User: The target is the asymmetrical bis(5'-nucleosyl)-tetraphosphatase of a Planctomycetota bacterium: MSETRTAAGFVLAHIENRKARYLLLCSTSHGNWLPPKGHADEGDADELATALRELEEETGIRDVALVEDFRQVIEYDVDTPRGKYHKQVVYLLGTTPATKVVRSSEHNDHGWFDLDKAVETLGFEQIKNVLRAADERLRQVGLVD

The starting binder is an antibody Fv: VH: QVQLVQSGAEVKKPGSSVKVSCKASGGSVSDFLVSWVRQAPGQGLEWMGWISAEEEMSNYAQKFQGRVIITADESSNTAYMELNSLKSEDTAVYYCAKLEYFYDSSGSIGSRHALAIWGQGTMVTVSS VL: DIVLTQTPLSLPVSLGDQASISCRSSQSIDPNSPVNSLHWYLQKPGQSPKLLIYKISNRLSGVPDRFSGSGSGTDFTLKISRVEAEDLGVYFCSQLLPGPITTFGAGTKLELK

In silico complex, binder last:
């Protein structure tokens, strides 16, 4: 199979005193920290719909303001017994006034991290670069210093 | 309680490949991270990589990138580690291990994940 | 890359001795980091490694209280207050890093004099 599987998620920031803190979730199964994400569902109209649905399912957060003109993609291959398939994760950028997280069972921990701590906590260089780009975008649109 | 049972010992020639199986019971291989660790005779432990089937993710140690393929088959409840282009230096016992989360009522932040459930090991001998 | 340096590599003891095994990490372990954890394993002769202590000082259920882990920053210690025959084998420190990536020390062989 040479099919591409697609997921979407949010770099989600809570902004206070013109400083962003980013939501990361810790997977129960692999212990890695990532922004909320999940696979496209048949009923999702687009990447934004997927990202919003998955955010609510994983965290209970609905109150999200989209930051326009931000779309970052991470890509990798996944090995299966039959061969490889390609996976893409599209990250959009949003802000929220919420701080309360109601985790699904798929995640055993969460945190709101400033950029430096978020980058330190993330396990993959591609997703670290997504966070750095998100922080720069928030600065460009005047939401953070 | 999850248990991991590995395939039997193998003798291989240089340049060939080996595929070691790790069958789970007491849980689904899809629901946890399976890590692979090897130990050459008289040597320490060397992490090779892992698979998380549910998360559709894998990660390989730099040393083995391009030679190792780690997979999981939900239907047989078995994880596999395939090592290609074998050399005599690849003679080792190969272990699979489950990453375990330890619930802590204290609520303190910090990783409580560790490799807690290990297979019995599979000796792979690479000789001319 | 993080390197775990264990000392000593061989630790001869008599039964009943106190034993102390050091593990030094090449990078400081932040106690508030959600991803940096230091663990201890015992591998008895002919067996798979077994987790003894996770996150520096937490003993697994069934691990005797004669085992204790401590440390901070770059320096960590496993102590056995009174060595018993069942404690002989090779002790590994291990660190789980973002990724997650697992790193092991080279091991300390606890053996009879």

Where do they meet?

Reply: VH covers the target loop around S29 and H30 and reaches the strands bearing R5, Y76, D79, Y85 and K87. VL lies against target W33, F113, K117 and T121. Numbering runs sequentially along each chain. Everything said here about structures and binding is computed, not measured.

User: VH E55 rests against target H30 and forms a salt bridge with K37. Does the VH E55->L candidate bind more tightly than the starting design?

Reply: No, it is predicted to bind far less tightly, and the starting design remains the running best. No reliable binding pose emerges. Leucine cannot pair with target K37, which may matter in this setting.

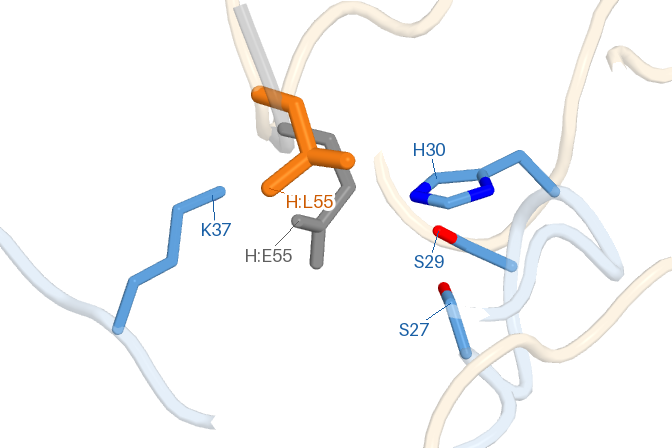
VH E55->L overlaid on the earlier pose near target H30 and K37, with the old side chain gray, the new one orange and target residues blue. Only one of the repeated predictions is pictured each time, with dashes for its possible hydrogen bonds; the discussion ignores those that don't recur across predictions.

User: VH H113 touches target G31 and hydrogen-bonds to N108, while VL S33 grazes target K117. What consequence does VH E55->L/VH H113->F/VL S33->A have?

Reply: Predicted binding becomes much stronger, making this the running best. VH L55 lies against target H30 and N32, VH F113 sits on target C26, T28 and G31, and VL A33 makes no lasting contact. VH W50 gains a contact with target F124, and VH E54 a hydrogen bond to target S29, while VH S52 and VL V35 loosen their contacts. Two nonpolar side chains flanking the target loop may suit it well, but this candidate cannot apportion the credit.

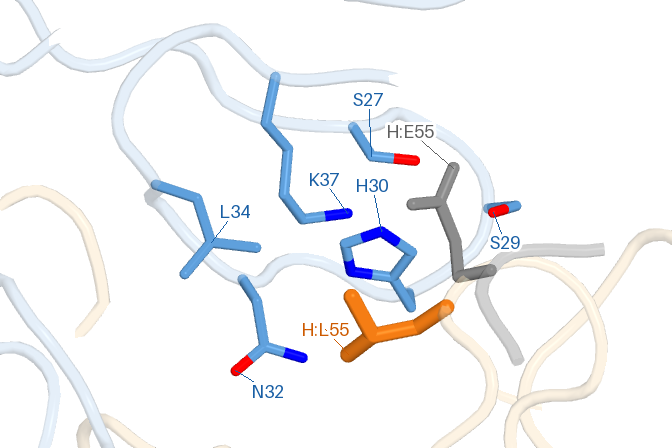
VH E55->L beside target H30, N32, L34 and K37.

User: VH S52 now only brushes target H30. Does VH S52->K weaken or strengthen binding?

Reply: It weakens predicted binding greatly, and no dependable pose is found. A long, positively charged side chain probably fits poorly where a small serine sits close to the target loop.

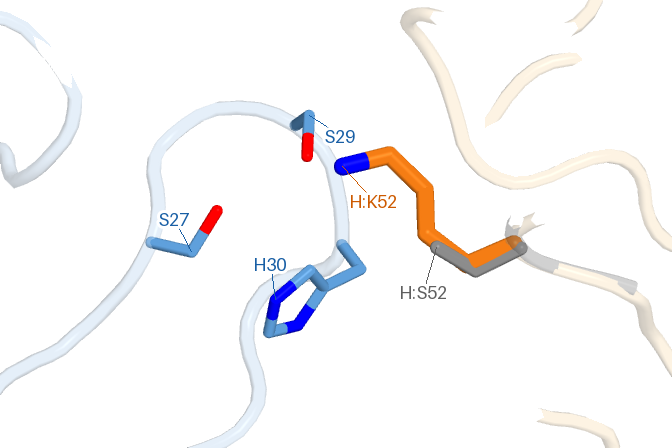
VH S52->K overlaid on the earlier pose near target S27, S29 and H30.

User: VH E56 forms salt bridges with target R5 and K87, and hydrogen bonds with H39, Y85 and the Y76 backbone. What's the effect of VH E56->W?

Reply: Negative, with plainly weaker predicted binding. Tryptophan leans on target R5, Y85 and K87, while VH L55 gains a backbone hydrogen bond to target K87 and loses N32. The ring covers some of the same surface, but probably cannot replace a carboxylate between two positive charges.

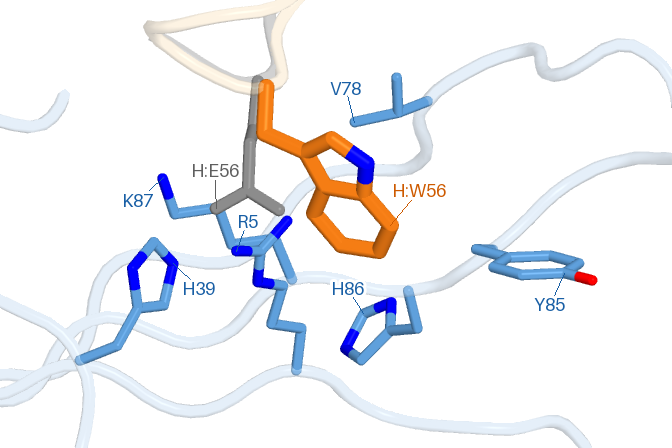
VH E56->W among target R5, H39, Y85 and K87.

User: VH L33 touches target H30 and shares a backbone-to-backbone hydrogen bond with S29. Is the VH L33->M candidate a stronger binder than the running best?

Reply: No, it is predicted to be about equivalent, so leucine stays. Methionine keeps both interactions, likely because it is similarly nonpolar and the hydrogen bond needs no particular side chain.

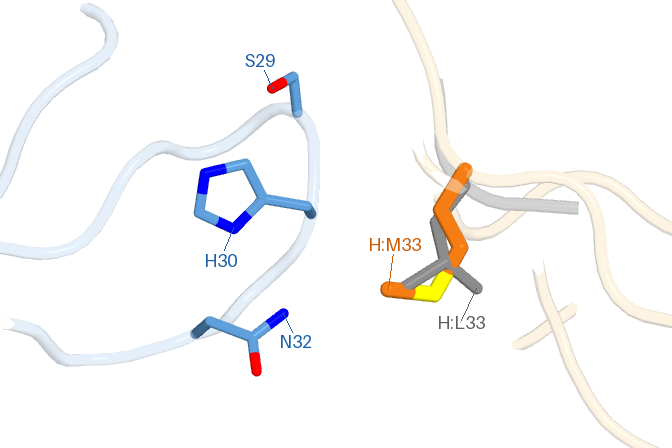
VH L33->M beside target S29, H30 and N32.

User: VH F113 sits on target C26, T28 and G31. Is binding gained or reduced with VH F113->H?

Reply: It is sharply reduced in the prediction, with no trustworthy pose. This isolates phenylalanine as important while VH L55 is present. Its nonpolar ring probably suits that stretch of the target better than polar histidine does.

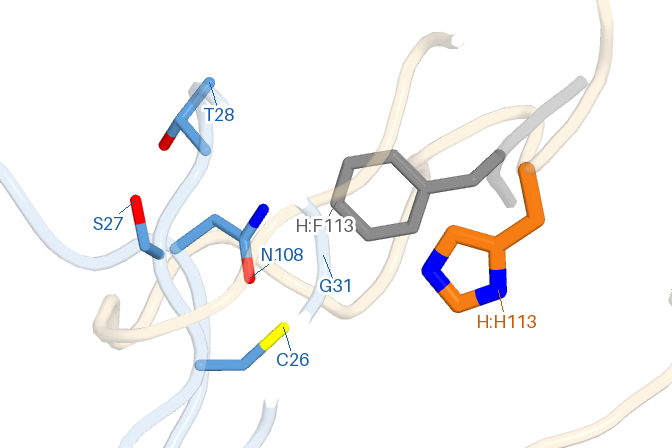
VH F113->H overlaid on the earlier pose near target C26, T28, G31 and N108.

User: Back to VH E56, with its salt bridges to target R5 and K87. Does the VH E56->F candidate bind more tightly than the running best?

Reply: No, far less tightly, by prediction. The ring touches target R5, V78, T80, Y85 and K87, and VH F113 picks up target N108, but the salt bridges and hydrogen bonds at VH 56 vanish. Charge pairing again seems to matter more than nonpolar coverage. The contacts don't explain why phenylalanine fares worse than tryptophan.

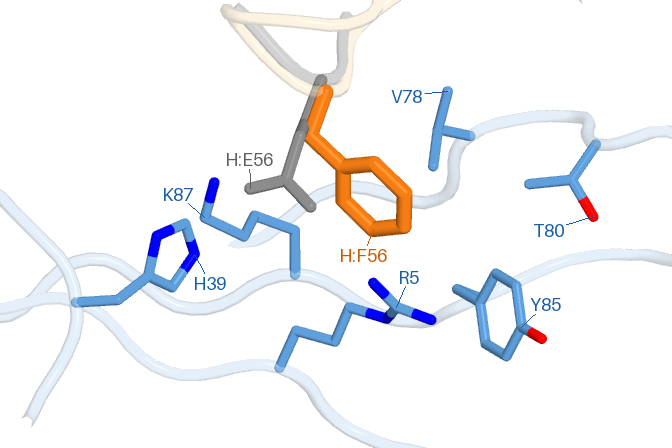
VH E56->F among target R5, V78, T80, Y85 and K87.

User: VH S111, in CDR-H3, has no lasting contact with the target. What consequence does VH S111->G have?

Reply: Predicted binding becomes plainly stronger, and this candidate becomes the running best. Glycine makes no lasting contact either, and VH Y101 loses target N108, so the contacts don't account for the gain. Glycine may let the loop adopt a more favorable shape.

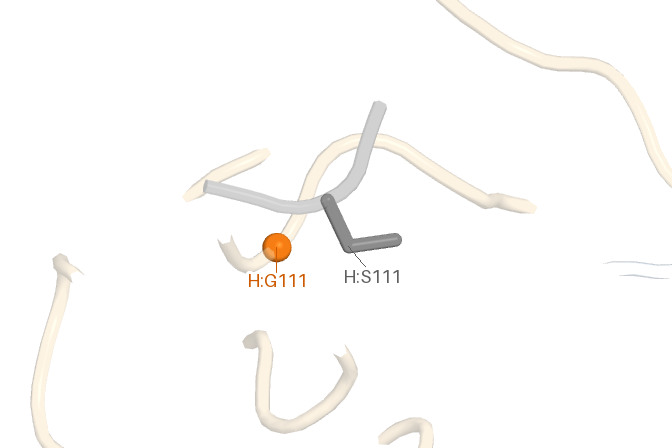
VH S111->G, with no target residue near enough to draw.

User: VH F32 makes glancing contact with target S29. Does VH F32->Y weaken or strengthen binding?

Reply: Neither; predicted binding is about steady, and phenylalanine stays. Tyrosine skims target S29 in the same way, and its hydroxyl apparently finds no partner.

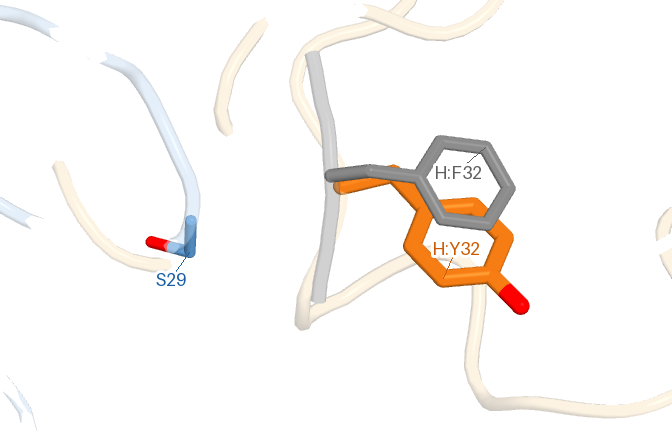
VH F32->Y near target S29.

User: VH L55 touches target H30 and N32, VH Y103 skims target T28 and H107, and VH F113 covers target C26, T28 and G31. What's the effect of VH L55->E/VH Y103->E/VH F113->H?

Reply: Negative: predicted binding is plainly weaker. VH E55 touches target H30 without regaining the K37 salt bridge, and VH E103 has no stable contact. VH H113 touches target G31 and hydrogen-bonds to N108 and the backbone of S27 and T28. Among other shifts, VH E54 loses its hydrogen bond to target S29, and VH M57 trades target Y76 for L34.

The new polar bonds may not repay the lost nonpolar contact, though no single mutation can be blamed. VH H113 holds a pose here and in the starting design, both with VH E55, but in neither candidate pairing it with VH L55. The two positions may be coupled.

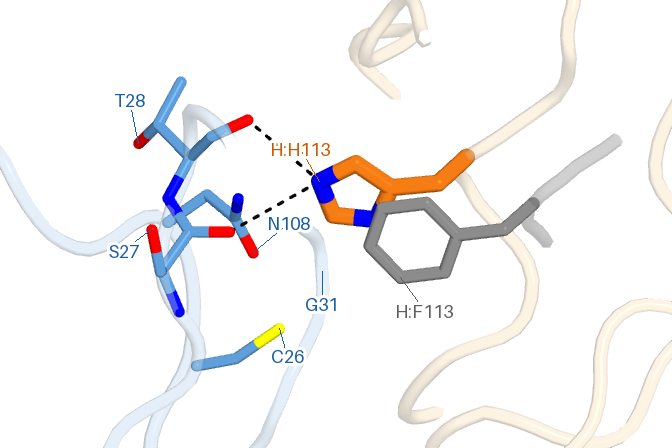
VH F113->H beside target S27, T28, G31 and N108.

User: VH E56 pairs with target R5 and K87, VH M57 lies against target Y76 and F124, and VL V35 brushes target G31, W33 and T121. Is VH E56->L/VH M57->W/VL V35->H a stronger binder than the running best?

Reply: No, it is predicted to be far weaker. VH L56 touches target V78 and Y85, VH W57 keeps methionine's partners, and VL H35 grazes target E120 and T121. A few contacts appear elsewhere, while VH T71 loses target P81. Given the single mutations at VH 56, the missing carboxylate is the likeliest cause, but the other two may contribute.

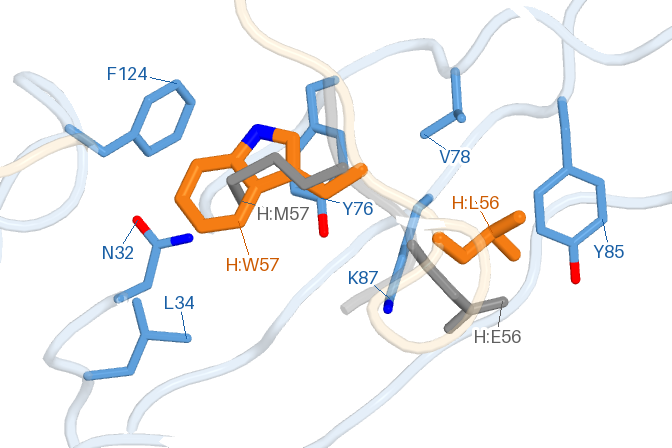
VH E56->L/VH M57->W near target Y76, V78, Y85, K87 and F124.

User: VL A33 has no persistent target contact. Is binding gained or reduced with VL A33->S?

Reply: Neither; predicted binding is essentially unchanged, and alanine stays. Serine just reaches target K117. This suggests the earlier three-mutation gain comes mainly from its VH mutations.

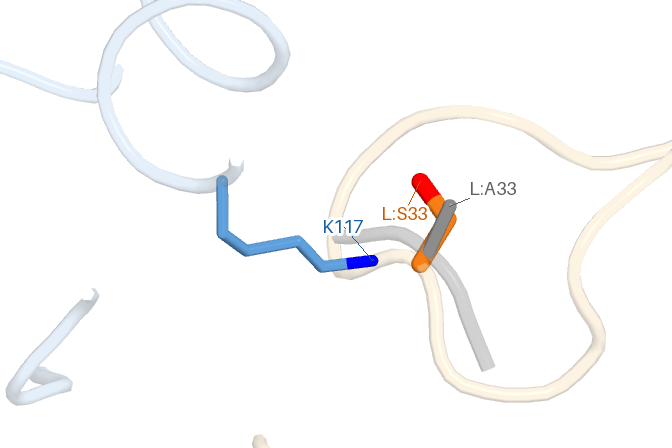
VL A33->S near target K117.

User: VH S52 brushes target H30, VH S58 brushes target D79, and VH Y101 rests on target T28. Does VH S52->N/VH S58->R/VH Y101->W bind more tightly than the running best?

Reply: No, it is predicted to bind far less tightly, with no credible pose. All three side chains grow, so crowding is plausible. That would fit the lysine result at VH 52, but the individual effects cannot be separated.

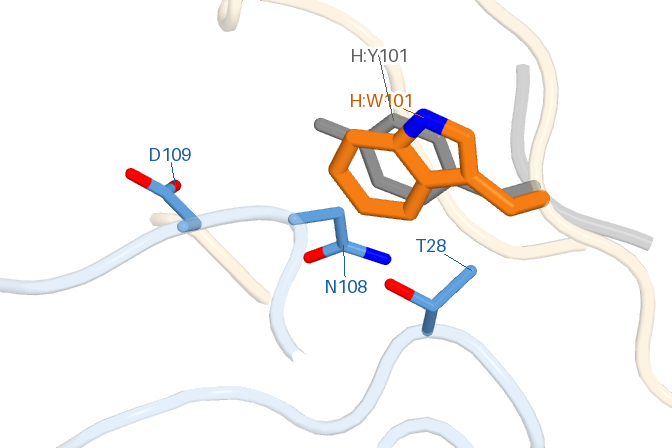
VH Y101->W near target T28, N108 and D109.

User: VH N59 touches target F124, VH Y103 skims target T28 and H107, and VL P100 lightly meets target H30, G31 and N32. What consequence does VH N59->M/VH Y103->L/VL P100->H have?

Reply: Predicted binding becomes much weaker, and the complex has no convincing pose. Replacing rigid proline with bulkier histidine could disturb the fit against the target loop, but either VH mutation could also be responsible.

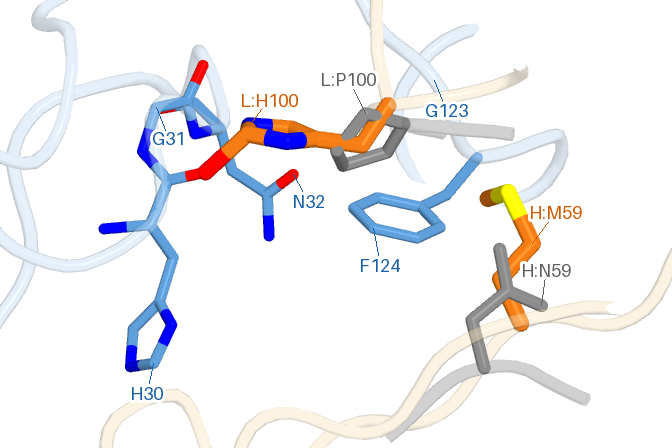
VL P100->H/VH N59->M near target H30, G31, N32 and F124.

User: Which design comes out best overall?

Reply: The one carrying VH E55->L/VH S111->G/VH H113->F/VL S33->A. It has a confidently modelled interface and far stronger predicted binding than the start: VH: QVQLVQSGAEVKKPGSSVKVSCKASGGSVSDFLVSWVRQAPGQGLEWMGWISAELEMSNYAQKFQGRVIITADESSNTAYMELNSLKSEDTAVYYCAKLEYFYDSSGSIGGRFALAIWGQGTMVTVSS VL: DIVLTQTPLSLPVSLGDQASISCRSSQSIDPNAPVNSLHWYLQKPGQSPKLLIYKISNRLSGVPDRFSGSGSGTDFTLKISRVEAEDLGVYFCSQLLPGPITTFGAGTKLELK

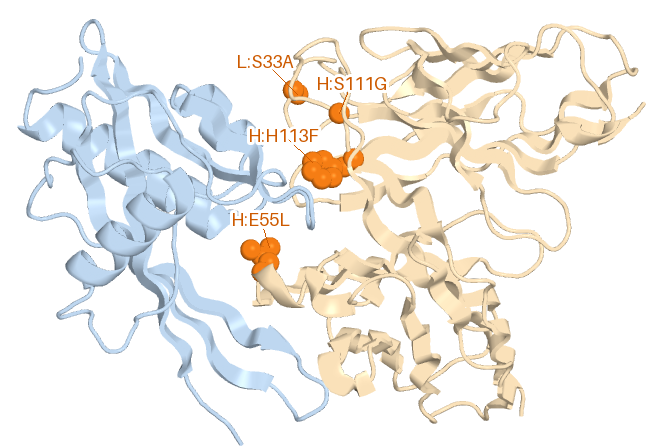
The final complex, with the target pale blue, the binder pale orange and the side chains that differ from the start as orange spheres.

User: What does this target want from a binder?

Reply: The predictions favor a glutamate at VH 56, facing target R5 and K87, and nonpolar contact with the target's C26 to N32 stretch, supplied by VH F113 together with VH L55. They also favor glycine at VH 111. Leucine and methionine serve equally at VH 33, whose backbone bonds to target S29, while the conservative swaps at VH 32 and VL 33 matter little.

Other modelled contacts support the interface but are not tested individually. VH W50, M57 and N59 gather around target F124, and VH Y60, I69, T71 and D73 line target D79 to P81. VH I109 and VL P34 touch target W33, and salt bridges join VH R112 to target D109 and VL D30 to target K117.

The predictions argue against nonpolar replacements at VH 56, lysine and perhaps other larger residues at VH 52, and pairing VH L55 with histidine at VH 113.